# Reading a nanobody interface: a bacterial Se/S carrier-like target

The target is a bacterial putative Se/S carrier protein-like domain-containing protein, possibly represented by a single domain.

Target sequence: MNAQQYCVFLFPSVSYVLKAEKILKDRKIDHKLIPVPRQISADCGVCLRIAVDQQEIVVGMLQGTADWESMVLL

Starting nanobody: QVQLQESGGGLVQAGGSLRLSCAASGRTSSIYSMGWYRQAPGKEREFVATIINGVITSYADSVKGRFTISRDNAKNTVYLQMNSLKPEDTAVYYCAALGRTDSGLLIFRPSDMYWGQGTQVTVSS

Co-folded model of the target and the binder:
């Protein structure tokens, strides 16, 4: 298996992360809540990680529904 | 910074074809990807197709084999050729672009997403 590339969505708060996770869970999109990678921010926090090839699908699901703050391609 | 204008929507019988166009203007050199999303009434906006760097294409499973995304390199215009249309393809189709903020980390914000006004596609049975 080749290395899987990921992207992460950052949110204003934990409650936004959980709202977004529920949306992905309901739609059966593989995801993981992880600590924000240090290369992105030194601050503590949780972000939503997905496979990069799901990025466009997730943007559609979250746009106008769960306010994301930024998306970072890893 | 980027403006998107869709065209080509309309009413078509099931099994028919339509070609959507999306012309980009403004700071088009900063565009990372362009693509199409669609939204039926009462449903969430759904990814349809994207073209990255004008070359690499990706499609939603529901349209694969029926829809083709392409780009006219000279015109900053992206096309969605829709064949074998079904009533479930009925939606407002939005052109979308994702702009690069700089050459460093690939970090995108909602303000780096550009959306057109949408064009209605209606497929009758």
């Amino acid at each position: 298996m080749n290395a899987q590339q990921y992207c992460v969505f950052l949110f204003p708060s934990v409650s936004y992360v959980l709202k977004a996770e529920k949306i992905l869970k309901d739609r059966k999109i593989d995801h993981k809540l992880i600590p924000v990678p240090r290369q992105i921010s030194a601050d503590c926090g949780v972000c939503l990680r997905i496979a990069v090839d799901q990025q466009e699908i997730v943007v559609g699901m979250l746009q106008g529904t769960a306010d994301w703050e930024s998306m970072v391609l890893l | 910074q980027v403006q998107l204008q869709e065209s080509g929507g309309g009413l078509v019988q099931a099994g028919g074809s339509l070609r959507l166009s999306c012309a980009a203007s403004g700071r088009t050199s900063s565009i990372y990807s362009m693509g199409w999303y669609r939204q039926a009434p009462g449903k969430e906006r759904e990814f349809v197709a994207t073209i990255i760097n004008g070359v690499i294409t990706s499609y939603a499973d529901s349209v694969k084999g029926r829809f083709t995304i392409s780009r006219d390199n000279a015109k900053n215009t992206v096309y969605l050729q829709m064949n074998s249309l079904k009533p479930e393809d009925t939606a407002v189709y939005y052109c979308a672009a994702l702009g690069r903020t700089d050459s460093g980390l690939l970090i995108f914000r909602p303000s780096d997403m550009y959306w057109g006004q949408g064009t209605q596609v209606t497929v009758s049975s």

The target site combines a helical face, including D53, E56, I57 and V59, with a strand running from E69 to L73 and the adjacent loop residue W68. Numbering is sequential along each chain, not by antibody convention. Every structure, gain, loss and neutral result here is a computational estimate, not a measurement.

Each round edits the reference, the best nanobody so far.

## 1. T50S+L105R+L106F

T50 rests against target E56, L105 grazes target Q39, and L106 meets target L73 through packing and a backbone hydrogen bond. These edits weaken predicted affinity. No reliable pose emerges, so the contacts cannot say why.

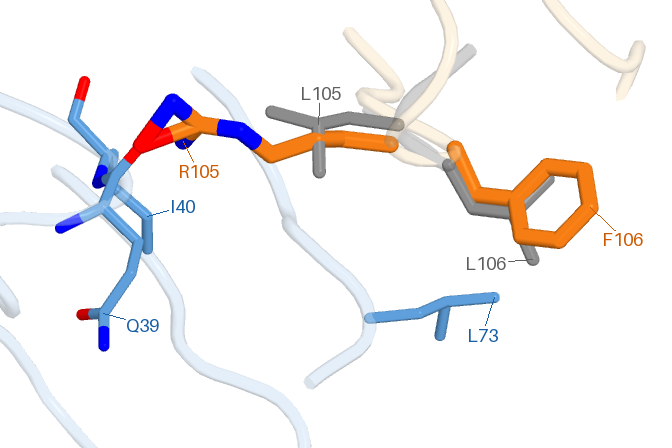
L106F and L105R, old side chains gray and new ones orange, with target Q39, I40 and L73 in blue. Here and below, any dashes link polar atoms that lie close in one sampled model; the discussion ignores those that don't recur across predictions.

## 2. T50Y+I107Y+M113D

T50 touches target E56, I107 target V72, and M113 target V59 and W68. Computed binding decreases. The pose is uncertain, but crowding by the tyrosines or a charge on a hydrophobic patch could be responsible.

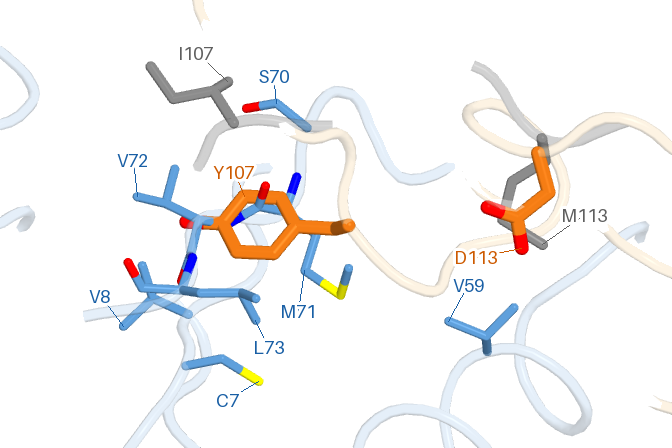
I107Y and M113D overlaid on the earlier pose, near target V59, M71 and V72.

## 3. L105Y+R109E

L105 brushes target Q39, while R109 skims target W68, E69 and S70. The pair makes for a worse predicted binder, with no dependable pose. E109 might repel target E69, though neither edit is tested alone.

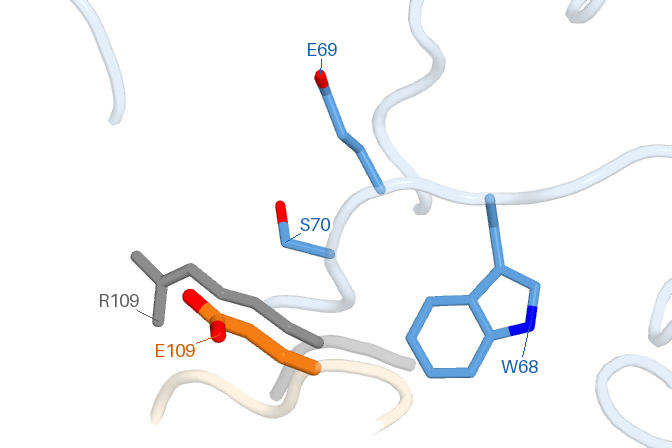
R109E beside target W68, E69 and S70.

## 4. G104D

G104, in CDR3, has no stable target contact. The edit is predicted to weaken binding. The complex cannot be placed reliably; perhaps the loop needs a backbone shape that glycine adopts easily.

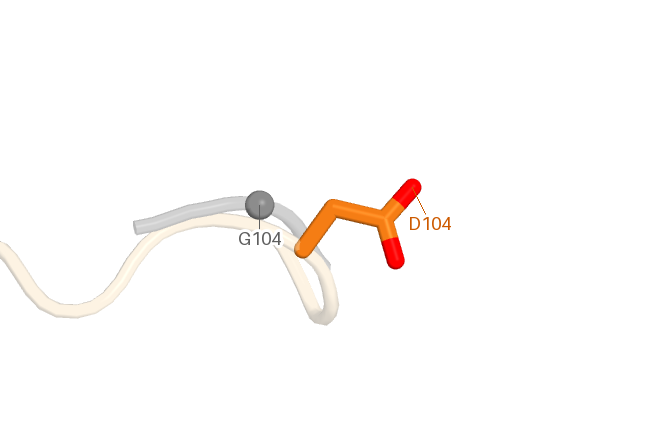
G104D, with no target residue close enough to draw.

## 5. S30G+I56S+S103D

These residues, one per CDR, make no lasting contact with the target. Modelled affinity is far higher, and the variant becomes the reference. The new residues also stay clear, but binder E44 now packs against target M61, and binder L98 against target M71. The benefit may be indirect, through loop shape, and cannot be assigned to one edit.

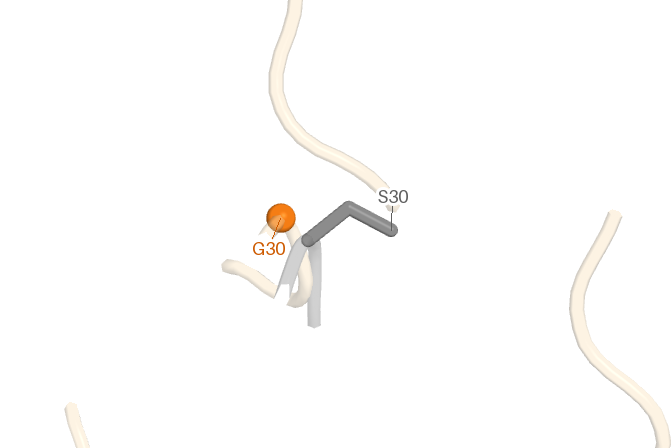
S30G, with no target residue in range.

## 6. L98F+F108Y+P110V

L98 touches target M71, F108 covers target M71 and L73, and P110 leans on target W68. In silico, the edits should lower affinity sharply.

F98 switches to target W68, Y108 retains the old contacts, and V110 adds packing and a backbone hydrogen bond with target E69. Binder W115 gains a hydrogen bond to target Q63, while binder Y32 loses target L73. Extra hydrogen bonds apparently need not mean a better fit.

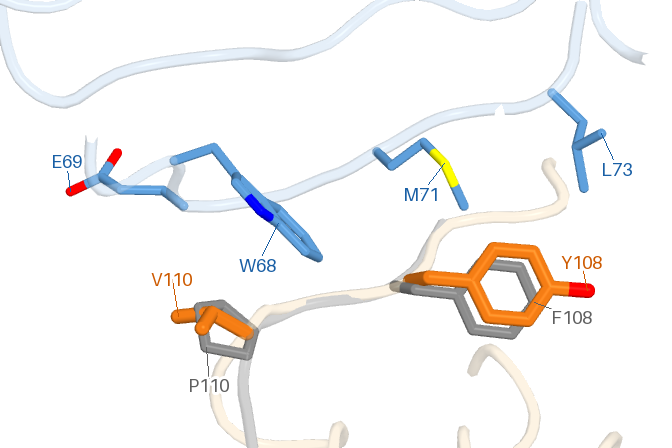
F108Y and P110V with target W68, E69, M71 and L73.

## 7. F108L+P110M

F108 bonds to the backbone of target M71 and reaches target L73; P110 meets target W68. The pair greatly weakens predicted affinity.

The pose changes. L108 keeps target M71 but loses L73, while M110 adds packing and a backbone bond with target E69. Both variants replacing F108 and P110 fare badly, suggesting that the phenyl ring, proline's rigidity or both matter.

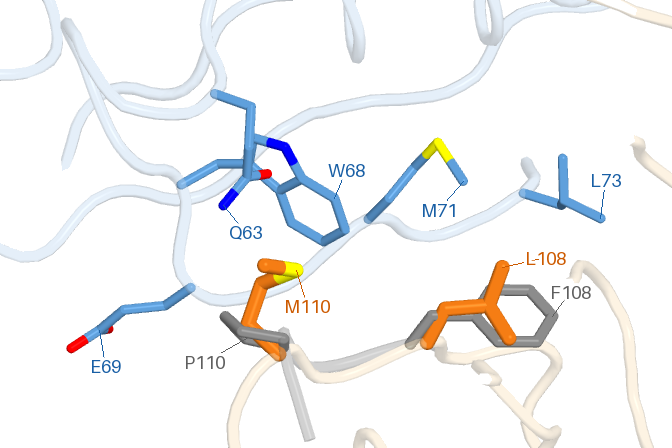
F108L and P110M near target W68, E69, M71 and L73.

## 8. I52Y+L106I

I52 just reaches target E56, and L106 pairs with target L73. Computed binding falls. Y52 hydrogen-bonds to target E56 and I106 preserves the old contacts, but binder E44 loses target M61. A small shift in fit may outweigh the new bond.

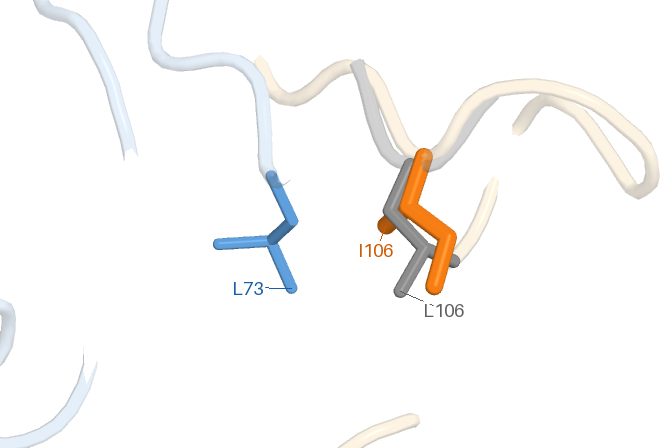
L106I beside target L73.

## 9. S58K

S58, in CDR2, has no persistent target contact. The edit makes for a better predicted binder and joins the reference. K58 lies against target E56 and forms a salt bridge with it. Lysine probably supplies both the reach and the positive charge that this acidic surface suits.

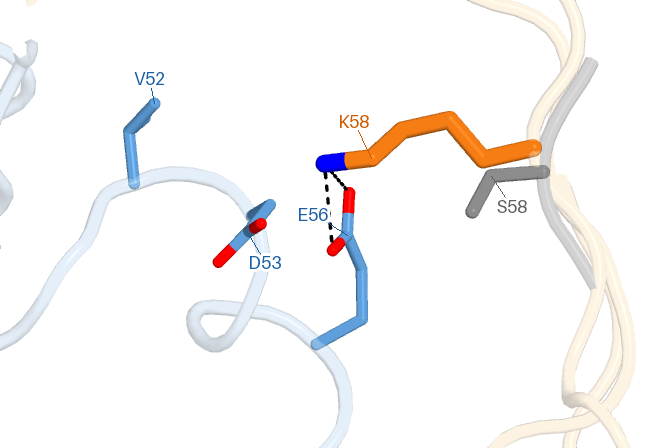
S58K with target V52, D53 and E56.

## 10. T50P+L98V

T50 contacts target E56, and L98 target M71. The edits are predicted to weaken binding greatly. Neither replacement holds a contact, and binder K58 loses its packing against target E56. Valine is probably too short, and proline may distort the binder's strand.

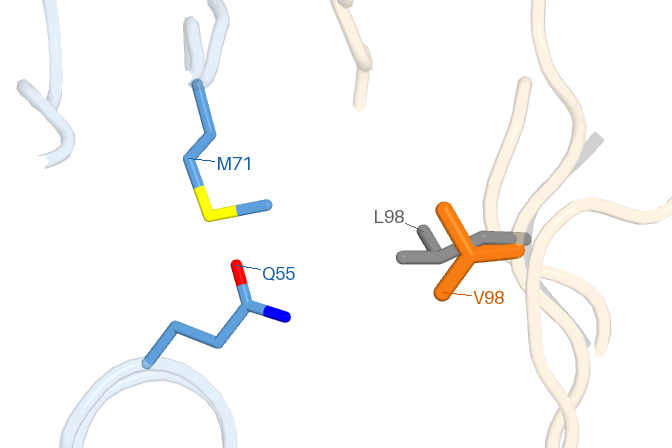
L98V with target Q55 and M71.

## 11. R109Q

R109 lightly touches target W68, E69 and S70. Modelled affinity is similar, so the reference stands. Q109 grazes the same residues, suggesting that the positive charge contributes little.

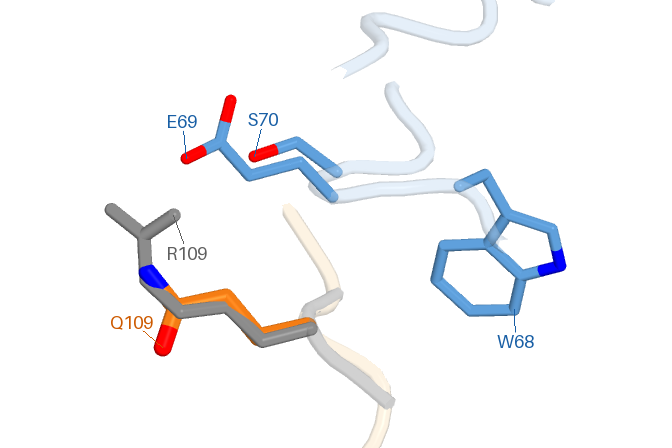
R109Q near target W68, E69 and S70.

## 12. T50D+L105G+M113D

T50 sits against target E56, L105 brushes target Q39, and M113 meets target V59. In silico, affinity should drop steeply. No trustworthy pose results. Plausibly, D50 repels target E56 and D113 is a poor partner for valine.

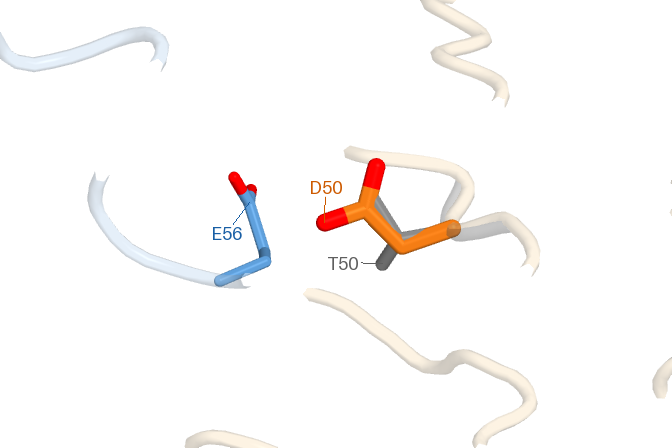
T50D overlaid on the earlier pose, beside target E56.

## 13. G99L+I107M

G99 has no steady partner, while I107 rests on target V72. The pair improves predicted affinity, and both edits are carried forward. L99 makes no stable contact and M107 keeps target V72, so the contacts leave the gain unexplained. Leucine might steady CDR3, or flexible methionine might fit more closely.

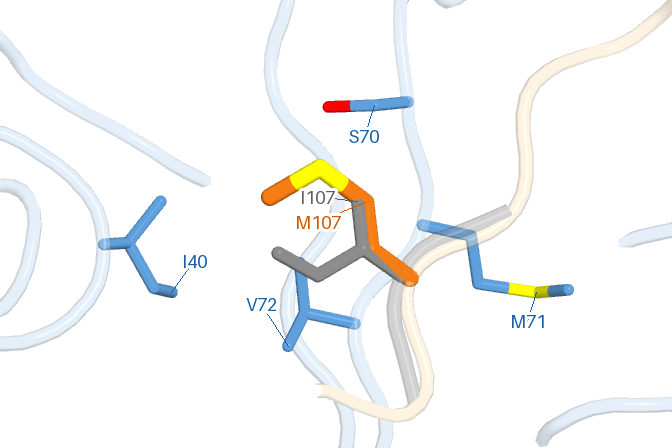
I107M among target I40, S70, M71 and V72.

## 14. M113S

M113 presses against target V59. Computed binding shows a large decrease. S113 loses that contact. Because this edit stands alone, it is good evidence that a long hydrophobic side chain matters here, consistent with both M113D variants.

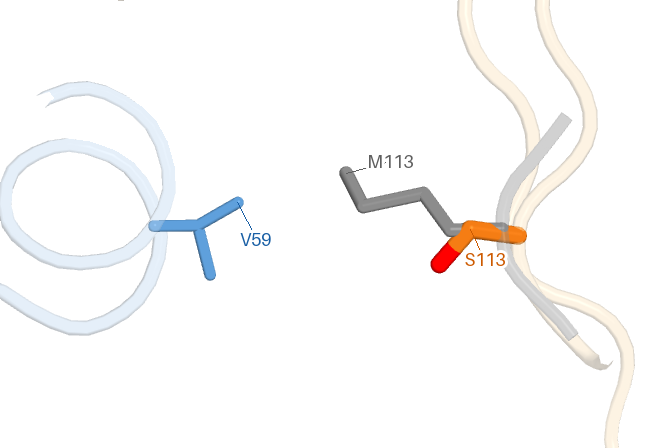
M113S with target V59.

## 15. R109K

R109 still skims target W68, E69 and S70. The edit makes for an essentially unchanged predicted binder and is not kept. K109 grazes only target W68 and E69, as might be tolerated at a peripheral position.

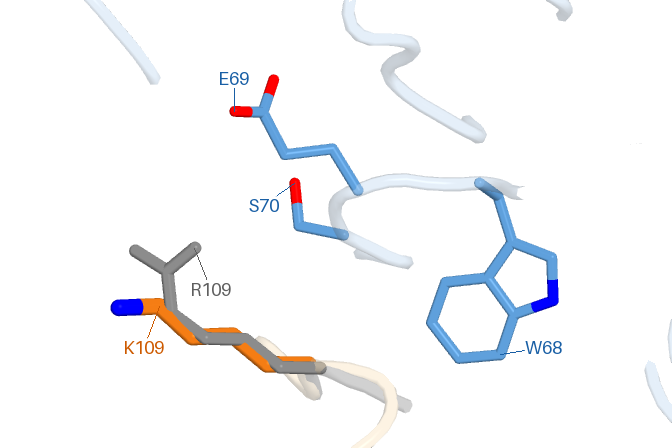
R109K beside target W68, E69 and S70.

## 16. T50G+K58V+L105I

T50 touches target E56; K58 packs against target D53 and E56, with a salt bridge to the latter; L105 brushes target Q39 and I40. The edits are predicted to weaken binding substantially.

G50 loses contact, V58 trades its acidic partners for target I57, and I105 grazes target V72. Binder S33 gains a hydrogen bond to target E56, and binder I52 settles against target Q55 and E56. However, binder Y37, E44 and L98 lose packing. The missing salt bridge probably contributes, alongside this wider rearrangement.

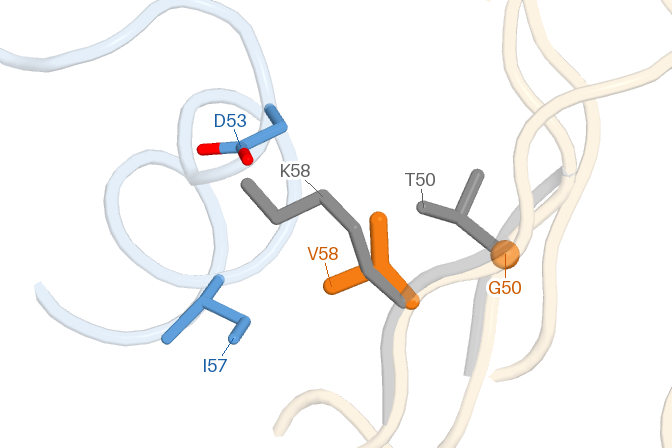
K58V and T50G near target D53 and I57, with the old binder overlaid on the new pose.

## What this target wants

The best design carries S30G+I56S+S58K+G99L+S103D+I107M and is predicted to bind far better than the start.

Final sequence: QVQLQESGGGLVQAGGSLRLSCAASGRTSGIYSMGWYRQAPGKEREFVATIINGVSTKYADSVKGRFTISRDNAKNTVYLQMNSLKPEDTAVYYCAALLRTDDGLLMFRPSDMYWGQGTQVTVSS

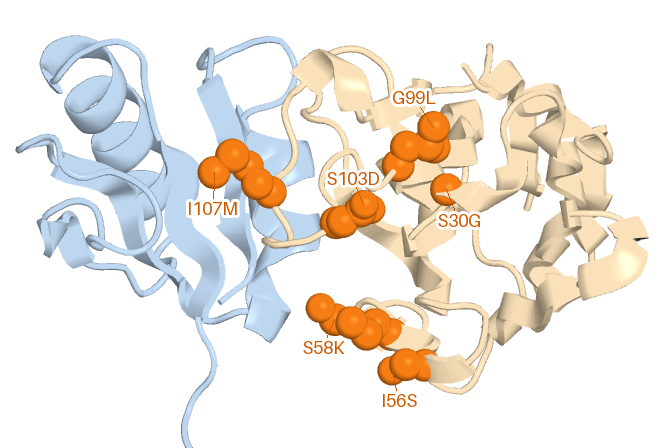
The final complex, target pale blue and binder pale orange, with side chains that differ from the start as orange spheres.

Along the target strand, the predictions favor a hydrophobic CDR3. Binder L106 and F108 pair backbones with target L73 and M71, while binder L98, M107 and P110 cover target M71, V72 and W68, respectively.

On the helical face, they favor a long nonpolar side chain at binder 113 against target V59, and a positive one at binder 58 against target E56. Framework residues Y37, F47 and W115 add packing, and binder E44 forms a salt bridge with target R27, though none of these is varied.

The predictions also favor keeping binder G104 and T50, although T50 is only ever replaced alongside other edits. Binder 109 tolerates glutamine or lysine. They argue against shortening the hydrophobic contacts, placing acids beside acidic or nonpolar target residues, and trading established packing for an extra hydrogen bond.